User: The target is an addiction module antidote protein from Cysteiniphilum: MNKNIEQNTTDYHAHLIQSLHDKEEAVAYLEVALEEYENDGDSQAFMLALKNIVEAQGGVGSLSKKTGLDRAHLYRVLSSKGNPRFITLGNILKALGFKLSVNSV

The starting design is an 81-residue minibinder: NTALKEFFILVRFLAKKIKKEGGELDPVTADSNGIKRIRQEARDIYKYFESDFDDEESDFLDKALKDPESFIKFLEELAKQ

A model of the two together, with the target as the first chain:
């Protein structure tokens, strides 16, 4: 793979993570990811979006402390293959300072 | 394809930032520096996922990102979702 391509992709990810330090930006990003999930039911992209937010908001170590879940469990849950129970997802969102809400269509 | 979905998520996120800052997108009078930066960010995202796209997906994205006019049109289509 071209060295410049690898460097550009690293720069992109760093820029994204920096944007997501802002909690309002993180909420906006997660809302878009949730809308895409609502359209097609594919949780993989949603779980990756959540992982990026966790990385920006203190990382898995901080999340482990706040939720009481061990790090290995959180890494597995936050992977694109993750399928957390609803209560686990709720605890993660609460630890990040987010609140679930429901709107009629 | 997870990579394509992540690309759409990120570009929709970027498009919402422009709309929030300036209201409705204006293809002619939208902040051209903002549009140029968002298009460059979308091209960086495209390169980040490039190896995960098939030929049909790559052709579509190449056309959407080829110039600012095509990109504004692409953003307008995404905003309709």
């Amino acid at each position: 793979m071209n060295k410049n391509i690898e460097q550009n992709t690293t720069d992109y990810h760093a820029h994204l993570i920096q944007s997501l330090h802002d909690k309002e930006e993180a909420v906006a990003y997660l809302e878009v990811a949730l809308e895409e999930y609502e359209n097609d039911g594919d949780s993989q992209a949603f779980m990756l979006a959540l992982k990026n937010i966790v990385e920006a908001q203190g990382g898995v170590g901080s999340l482990s402390k706040k939720t009481g879940l061990d790090r290995a469990h959180l890494y597995r849950v936050l992977s694109s293959k993750g399928n957390p129970r609803f209560i686990t997802l709720g605890n993660i969102l609460k630890a990040l300072g987010f609140k679930l809400s429901v709107n009629s269509v | 394809n997870t990579a394509l979905k992540e690309f759409f998520i990120l570009v929709r996120f970027l498009a919402k930032k422009i709309k929030k800052e300036g209201g409705e997108l204006d293809p002619v009078t939208a902040d051209s520096n903002g549009i140029k930066r968002i298009r460059q960010e979308a091209r960086d995202i495209y390169k980040y996922f490039e190896s995960d796209f098939d030929d049909e997906e790559s052709d579509f994205l190449d056309k959407a990102l080829k110039d600012p006019e095509s990109f504004i049109k692409f953003l307008e289509e995404l905003a309709k979702q």

Where do they meet?

Expert: On a mostly helical site. The binder's first helix lies along the target's Tyr29, Val32 and Ala33, among acidic residues including Glu25, Glu35, Glu36 and Asp40. Its second helix reaches the target's Tyr12. The structures are predictions, and each binding verdict is computed from them rather than measured.

User: Each step alters the running best binder. What does Arg12Lys/Lys20Arg do?

Expert: The modelled interaction gets stronger, and both substitutions carry forward. Lys12 keeps the packing on target Val32 and the salt bridge to Glu36, but loses the bridge to Glu35. Lys20 only grazed target Glu24, whereas Arg20 pairs with Glu25. That new bridge may explain the gain, though neither substitution is tested alone.

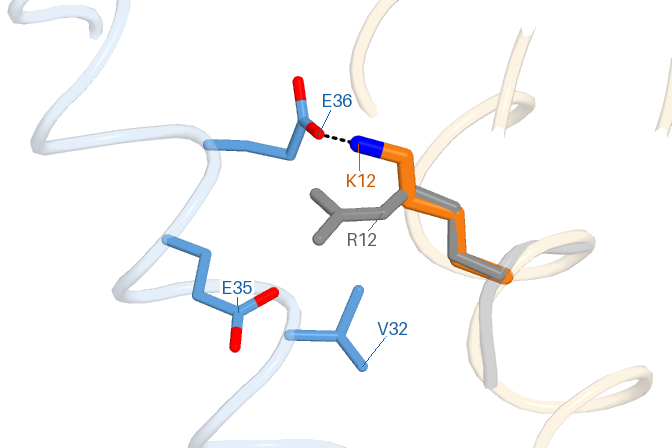
Arg12Lys near target Val32, Glu35 and Glu36, with the old side chain gray, the new one orange and target residues blue. These views use one predicted model apiece and draw its polar contacts as dashes; the description keeps to bonds found in a majority of the models.

User: And Glu6Asp/Tyr48Gln?

Expert: The pair is predicted to be very damaging and is dropped. Glu6 hydrogen-bonded to target Tyr29 and touched Leu48, while the binder's Tyr48 rested against target Thr9, Tyr12 and His13. Shorter reach or the lost ring could matter, but the variant has no reliable pose to inspect.

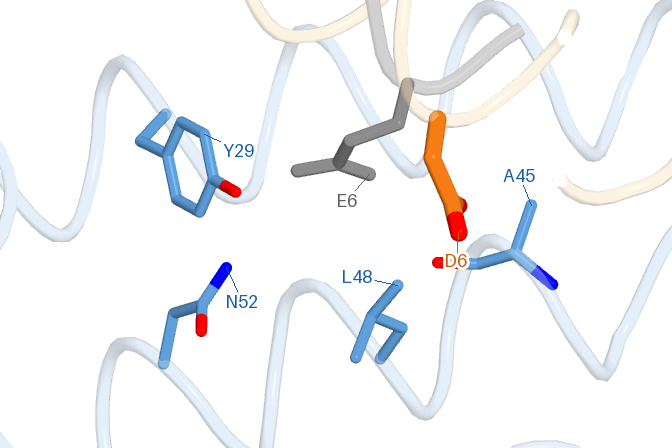
Glu6Asp with target Tyr29, Ala45, Leu48 and Asn52.

User: What about Leu10Asp/Phe13Tyr/Asp44Ala?

Expert: This design is predicted to bind better and becomes the running best. Leu10 lay against target Tyr12, Leu16 and Tyr29; Asp10 hydrogen-bonds to both tyrosines. Tyr13 keeps phenylalanine's packing on target Ala28 and Tyr29, adds Leu16, and hydrogen-bonds to Glu25. Ala44, in the second helix, only skims the target, as Asp44 did. Well-matched polar partners plausibly help, but the three substitutions share the credit.

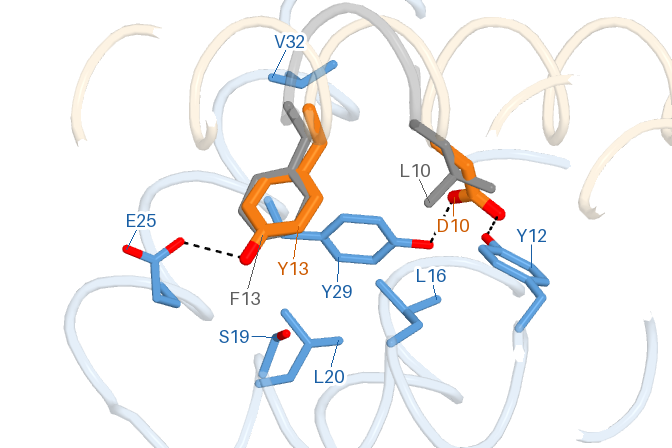
Phe13Tyr and Leu10Asp with target Tyr12, Leu16, Glu25 and Tyr29.

User: How does Ile9Met/Arg20Leu fare?

Expert: It underperforms badly in silico, with no trustworthy pose, so the running best stays. Ile9 sat among target Tyr29, Ala33, Glu36 and Ala45, where flexible methionine may fit less snugly. Leucine also cannot replace Arg20's salt bridge to target Glu25.

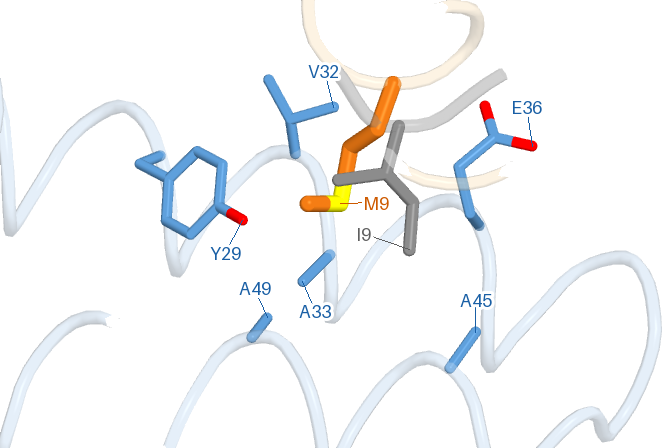
Ile9Met with target Tyr29, Ala33, Glu36 and Ala45.

User: What happens with Glu6Arg?

Expert: It is predicted to be tolerated, with too little change to be adopted. Glu6 touches target Leu48, and arginine touches both Leu48 and Ala45. Since reversing the charge matters so little, this position probably contributes through the side chain's carbon stem.

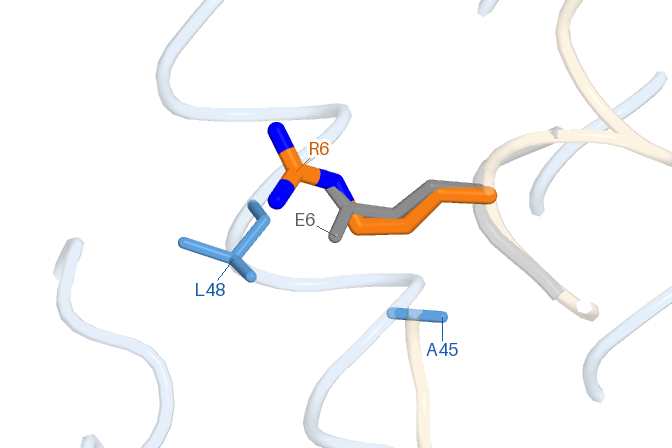
Glu6Arg beside target Ala45 and Leu48.

User: And Tyr13Val?

Expert: The modelled interaction gets much weaker, and Tyr13 stays. No dependable pose emerges. Valine has neither the broad ring that covered target Leu16, Ala28 and Tyr29 nor the hydroxyl that reached Glu25, so it probably leaves this patch unfilled.

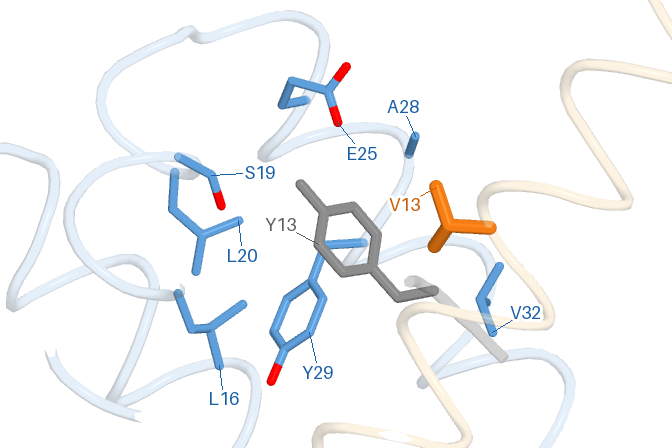
Tyr13Val with target Leu16, Glu25, Ala28 and Tyr29.

User: What does Ile9Val/Arg20Ile give?

Expert: A design predicted to bind far worse, which is set aside without a credible pose. Valine offers one carbon fewer to the patch around target Tyr29 and Ala33, and isoleucine cannot pair with Glu25. Again binder positions 9 and 20 change together, so their effects cannot be separated.

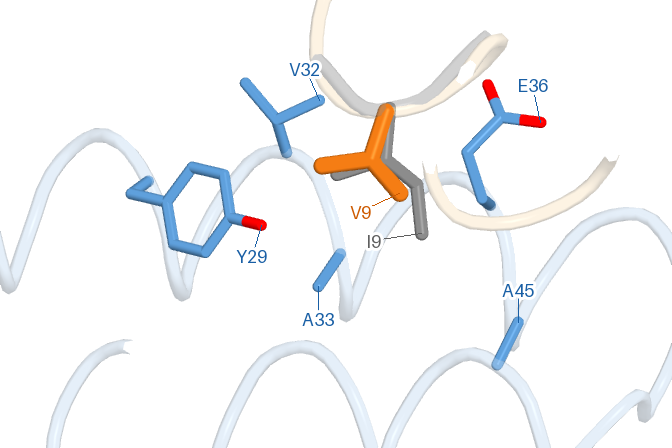
Ile9Val, laid onto the earlier design's pose, with target Tyr29, Ala33, Glu36 and Ala45.

User: How about Lys16Gln?

Expert: The modelled interaction is essentially unchanged, so Lys16 remains. Lysine lay on target Val32 and bridged to Glu35, while glutamine just brushes Val32. The binder's Lys12 picks up the Glu35 bridge, losing some packing on Glu36, and may thereby compensate.

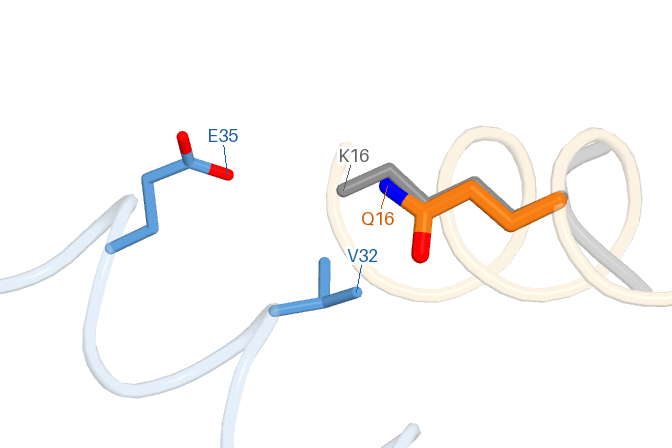
Lys16Gln near target Val32 and Glu35.

User: And Lys12Glu/Ala44Leu?

Expert: This pair is predicted to bind worse and is not kept. Glu12 still rests on target Val32, but the salt bridge to Glu36 gives way to a negative charge beside Glu35 and Glu36. Leu44 makes only glancing contact with target Tyr12. Repulsion is the likelier cause, though it is not isolated.

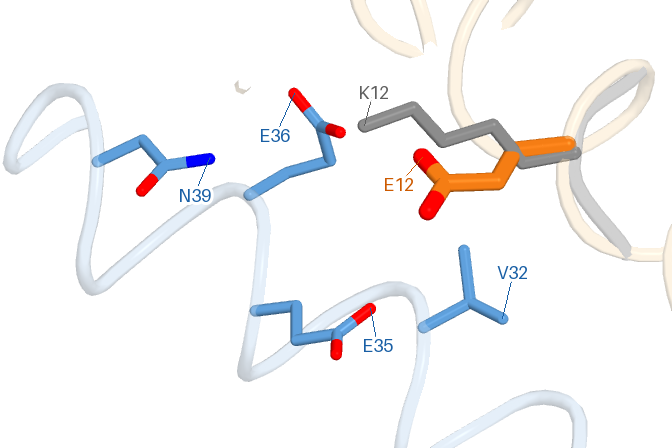
Lys12Glu with target Val32, Glu35, Glu36 and Asn39.

User: What comes of Thr2Tyr/Lys5Arg/Tyr48Trp?

Expert: The trio is predicted to be highly damaging and is discarded. Tyr2 gives up threonine's hydrogen bond to target Gln44 and lies against Leu48 instead, a contact the binder's Glu6 loses. Arg5 preserves the bridge to target Asp40. Trp48 trades target Tyr12 and His13 for Thr9 and Thr10. The two larger rings may be displacing useful contacts.

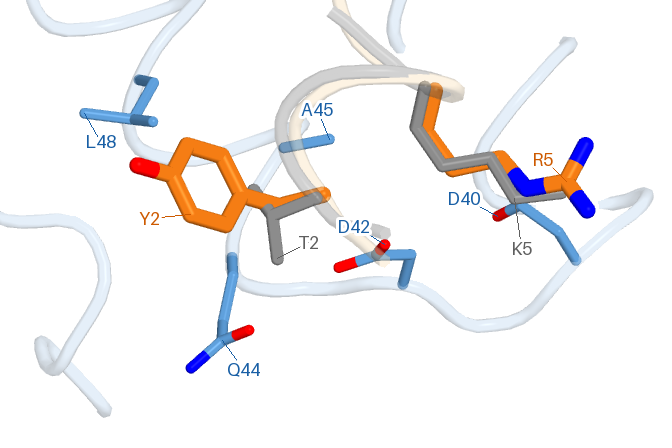
Thr2Tyr and Lys5Arg with target Asp40, Asp42, Gln44 and Leu48.

User: What about Asp10Glu/Tyr13Phe/Lys17Ile?

Expert: Predicted binding is far worse, the pose is uncertain, and none is retained. Longer Glu10 may misplace the hydrogen bonds to target Tyr12 and Tyr29. Phe13 cannot hydrogen-bond to target Glu25, and Ile17 removes a positive charge that lay against it. The starting design docks with Phe13, so the missing hydroxyl is unlikely to explain everything.

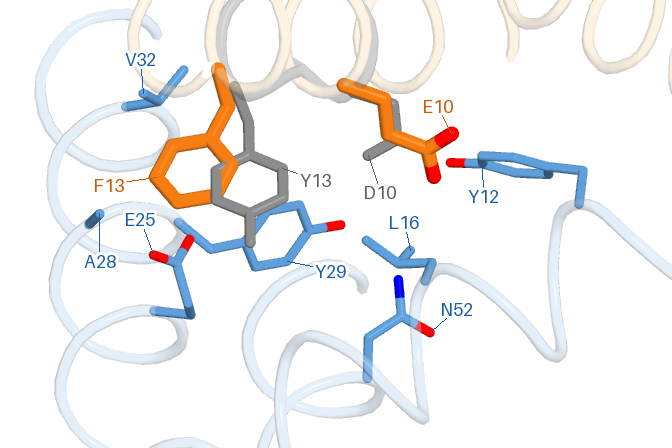
Tyr13Phe and Asp10Glu, laid onto the earlier design's pose, with target Tyr12, Glu25 and Tyr29.

User: And Ile9Trp?

Expert: The modelled interaction weakens sharply, so Ile9 stays. The variant cannot be placed with confidence. Tryptophan is probably too bulky for the space isoleucine fills between target Tyr29, Ala33, Glu36 and Ala45.

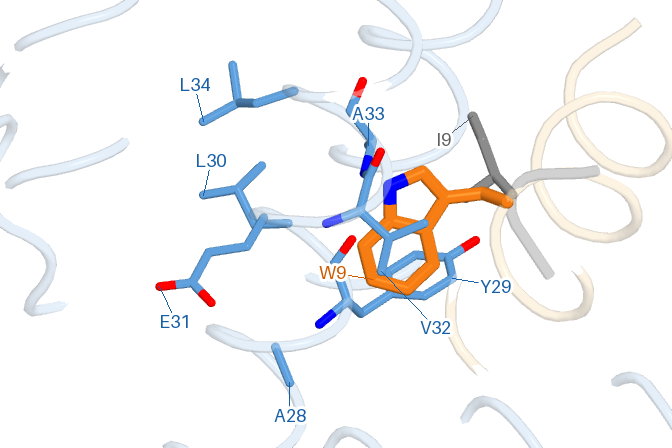
Ile9Trp, laid onto the earlier design's pose, with target Tyr29, Val32 and Ala33.

User: How does Tyr13His/Ala44Ser do?

Expert: It underperforms by a wide margin in silico and is left behind. His13 keeps the hydrogen bond to target Glu25 and contact with Tyr29, but loses Leu16 and Ala28. Ser44 loses alanine's faint contacts around target Tyr12. This suggests that the hydrogen bond cannot substitute for nonpolar coverage, although serine may contribute to the decline.

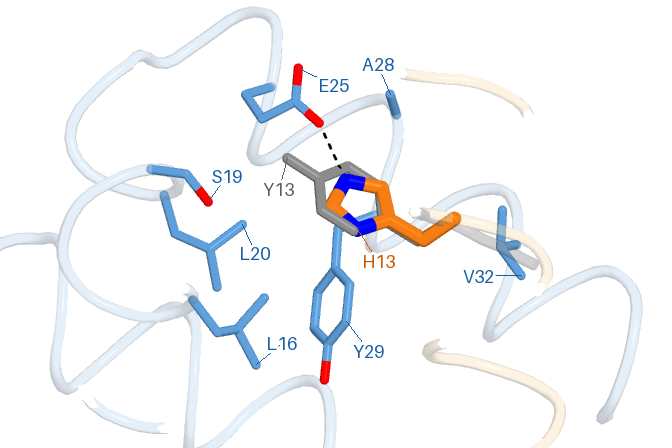
Tyr13His with target Leu16, Glu25, Ala28 and Tyr29.

User: What does Ile45Ala do?

Expert: It is predicted to be advantageous and joins the running best. Binder position 45 touches target Tyr12 both before and after, and neighboring Ala44 now packs against that ring too. The smaller side chain may let the second helix settle closer.

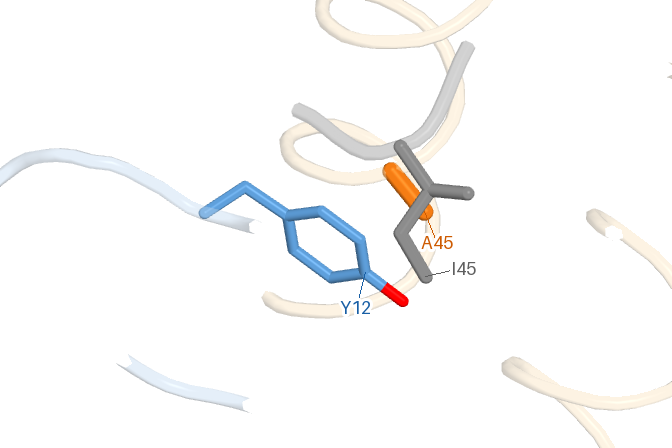
Ile45Ala beside target Tyr12.

User: And Lys47Phe/Tyr48Asp/Lys66Ser?

Expert: The modelled interaction gets far weaker, so the running best is unchanged. Asp48 still touches target Tyr12 but loses the packing and hydrogen bond that tyrosine now makes with His13. Phe47 gains only slight contact with target Lys3 and Thr9, and position 66, in the third helix, has no lasting contact either way. Losing the binder's Tyr48 seems the likeliest cause.

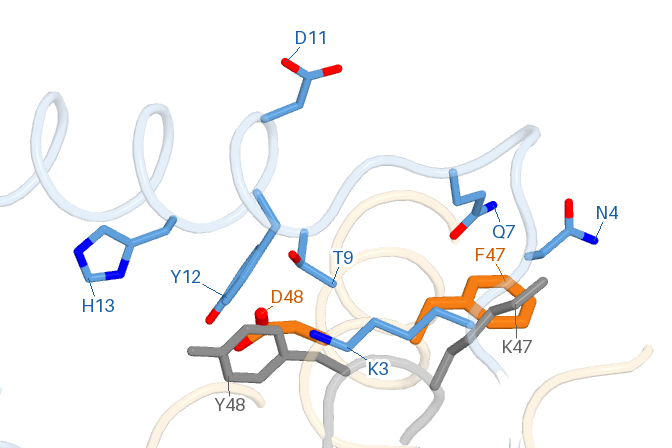
Tyr48Asp and Lys47Phe with target Lys3, Thr9, Tyr12 and His13.

User: What about Glu6Asn/Tyr13Leu?

Expert: This variant is predicted to bind much worse, has no convincing pose, and is dropped. Shorter Asn6 may miss target Leu48. Leucine is nonpolar, but probably cannot match Tyr13's coverage of target Leu16, Leu20, Ala28 and Tyr29, and it cannot hydrogen-bond to Glu25.

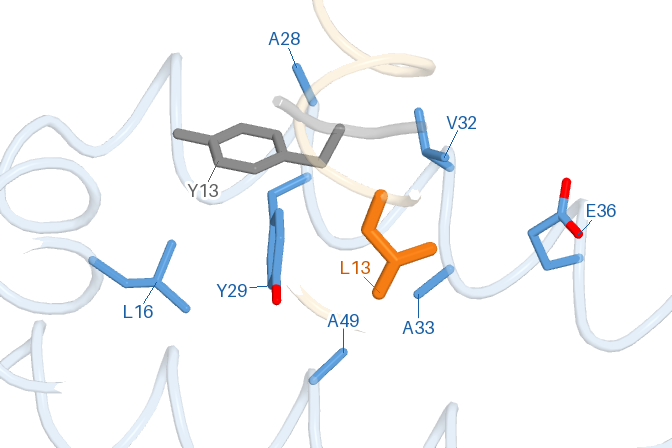
Tyr13Leu with target Leu16, Ala28, Tyr29 and Val32.

User: Which design comes out best overall?

Expert: The one carrying Leu10Asp/Arg12Lys/Phe13Tyr/Lys20Arg/Asp44Ala/Ile45Ala. It has a confidently modelled interface and is predicted to bind far better than the start.

Its sequence is: NTALKEFFIDVKYLAKKIKREGGELDPVTADSNGIKRIRQEARAAYKYFESDFDDEESDFLDKALKDPESFIKFLEELAKQ

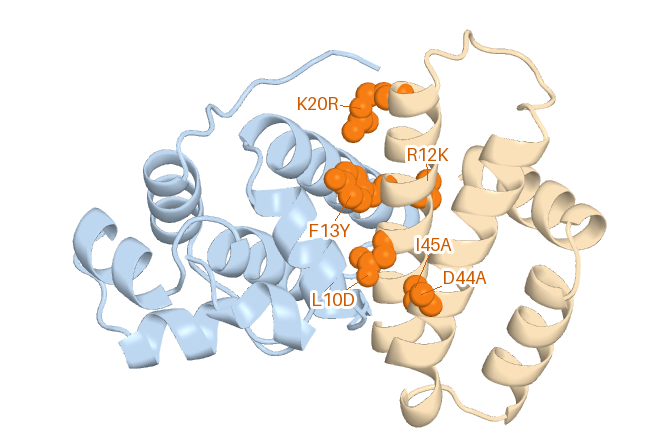
The final complex, with the target pale blue, the binder pale orange and side chains that differ from the start as orange spheres.

User: So what does this target want from a binder?

Expert: The predictions favor a helix centered on Ile9, Asp10 and Tyr13. Position 9 suits a compact hydrophobic side chain, position 10 a short hydrogen-bond acceptor for target Tyr12 and Tyr29, and position 13 an aromatic ring that covers nonpolar surface and reaches target Glu25.

Around that center, they favor positive charges, with binder Lys5, Lys12 and Arg20 facing target Asp40, Glu36 and Glu25, and a small polar Thr2 for target Gln44. Binder positions 6 and 16 have some latitude, accepting arginine and glutamine respectively. On the second helix, alanines at 44 and 45 and tyrosine at 48 suit the target's Tyr12 and His13.

The clearest things to avoid are tryptophan at binder position 9 and valine at 13. Negative charge at 12, hydrophobic residues at 20 and replacing Tyr48 also look unfavorable, though that evidence comes only from combined substitutions.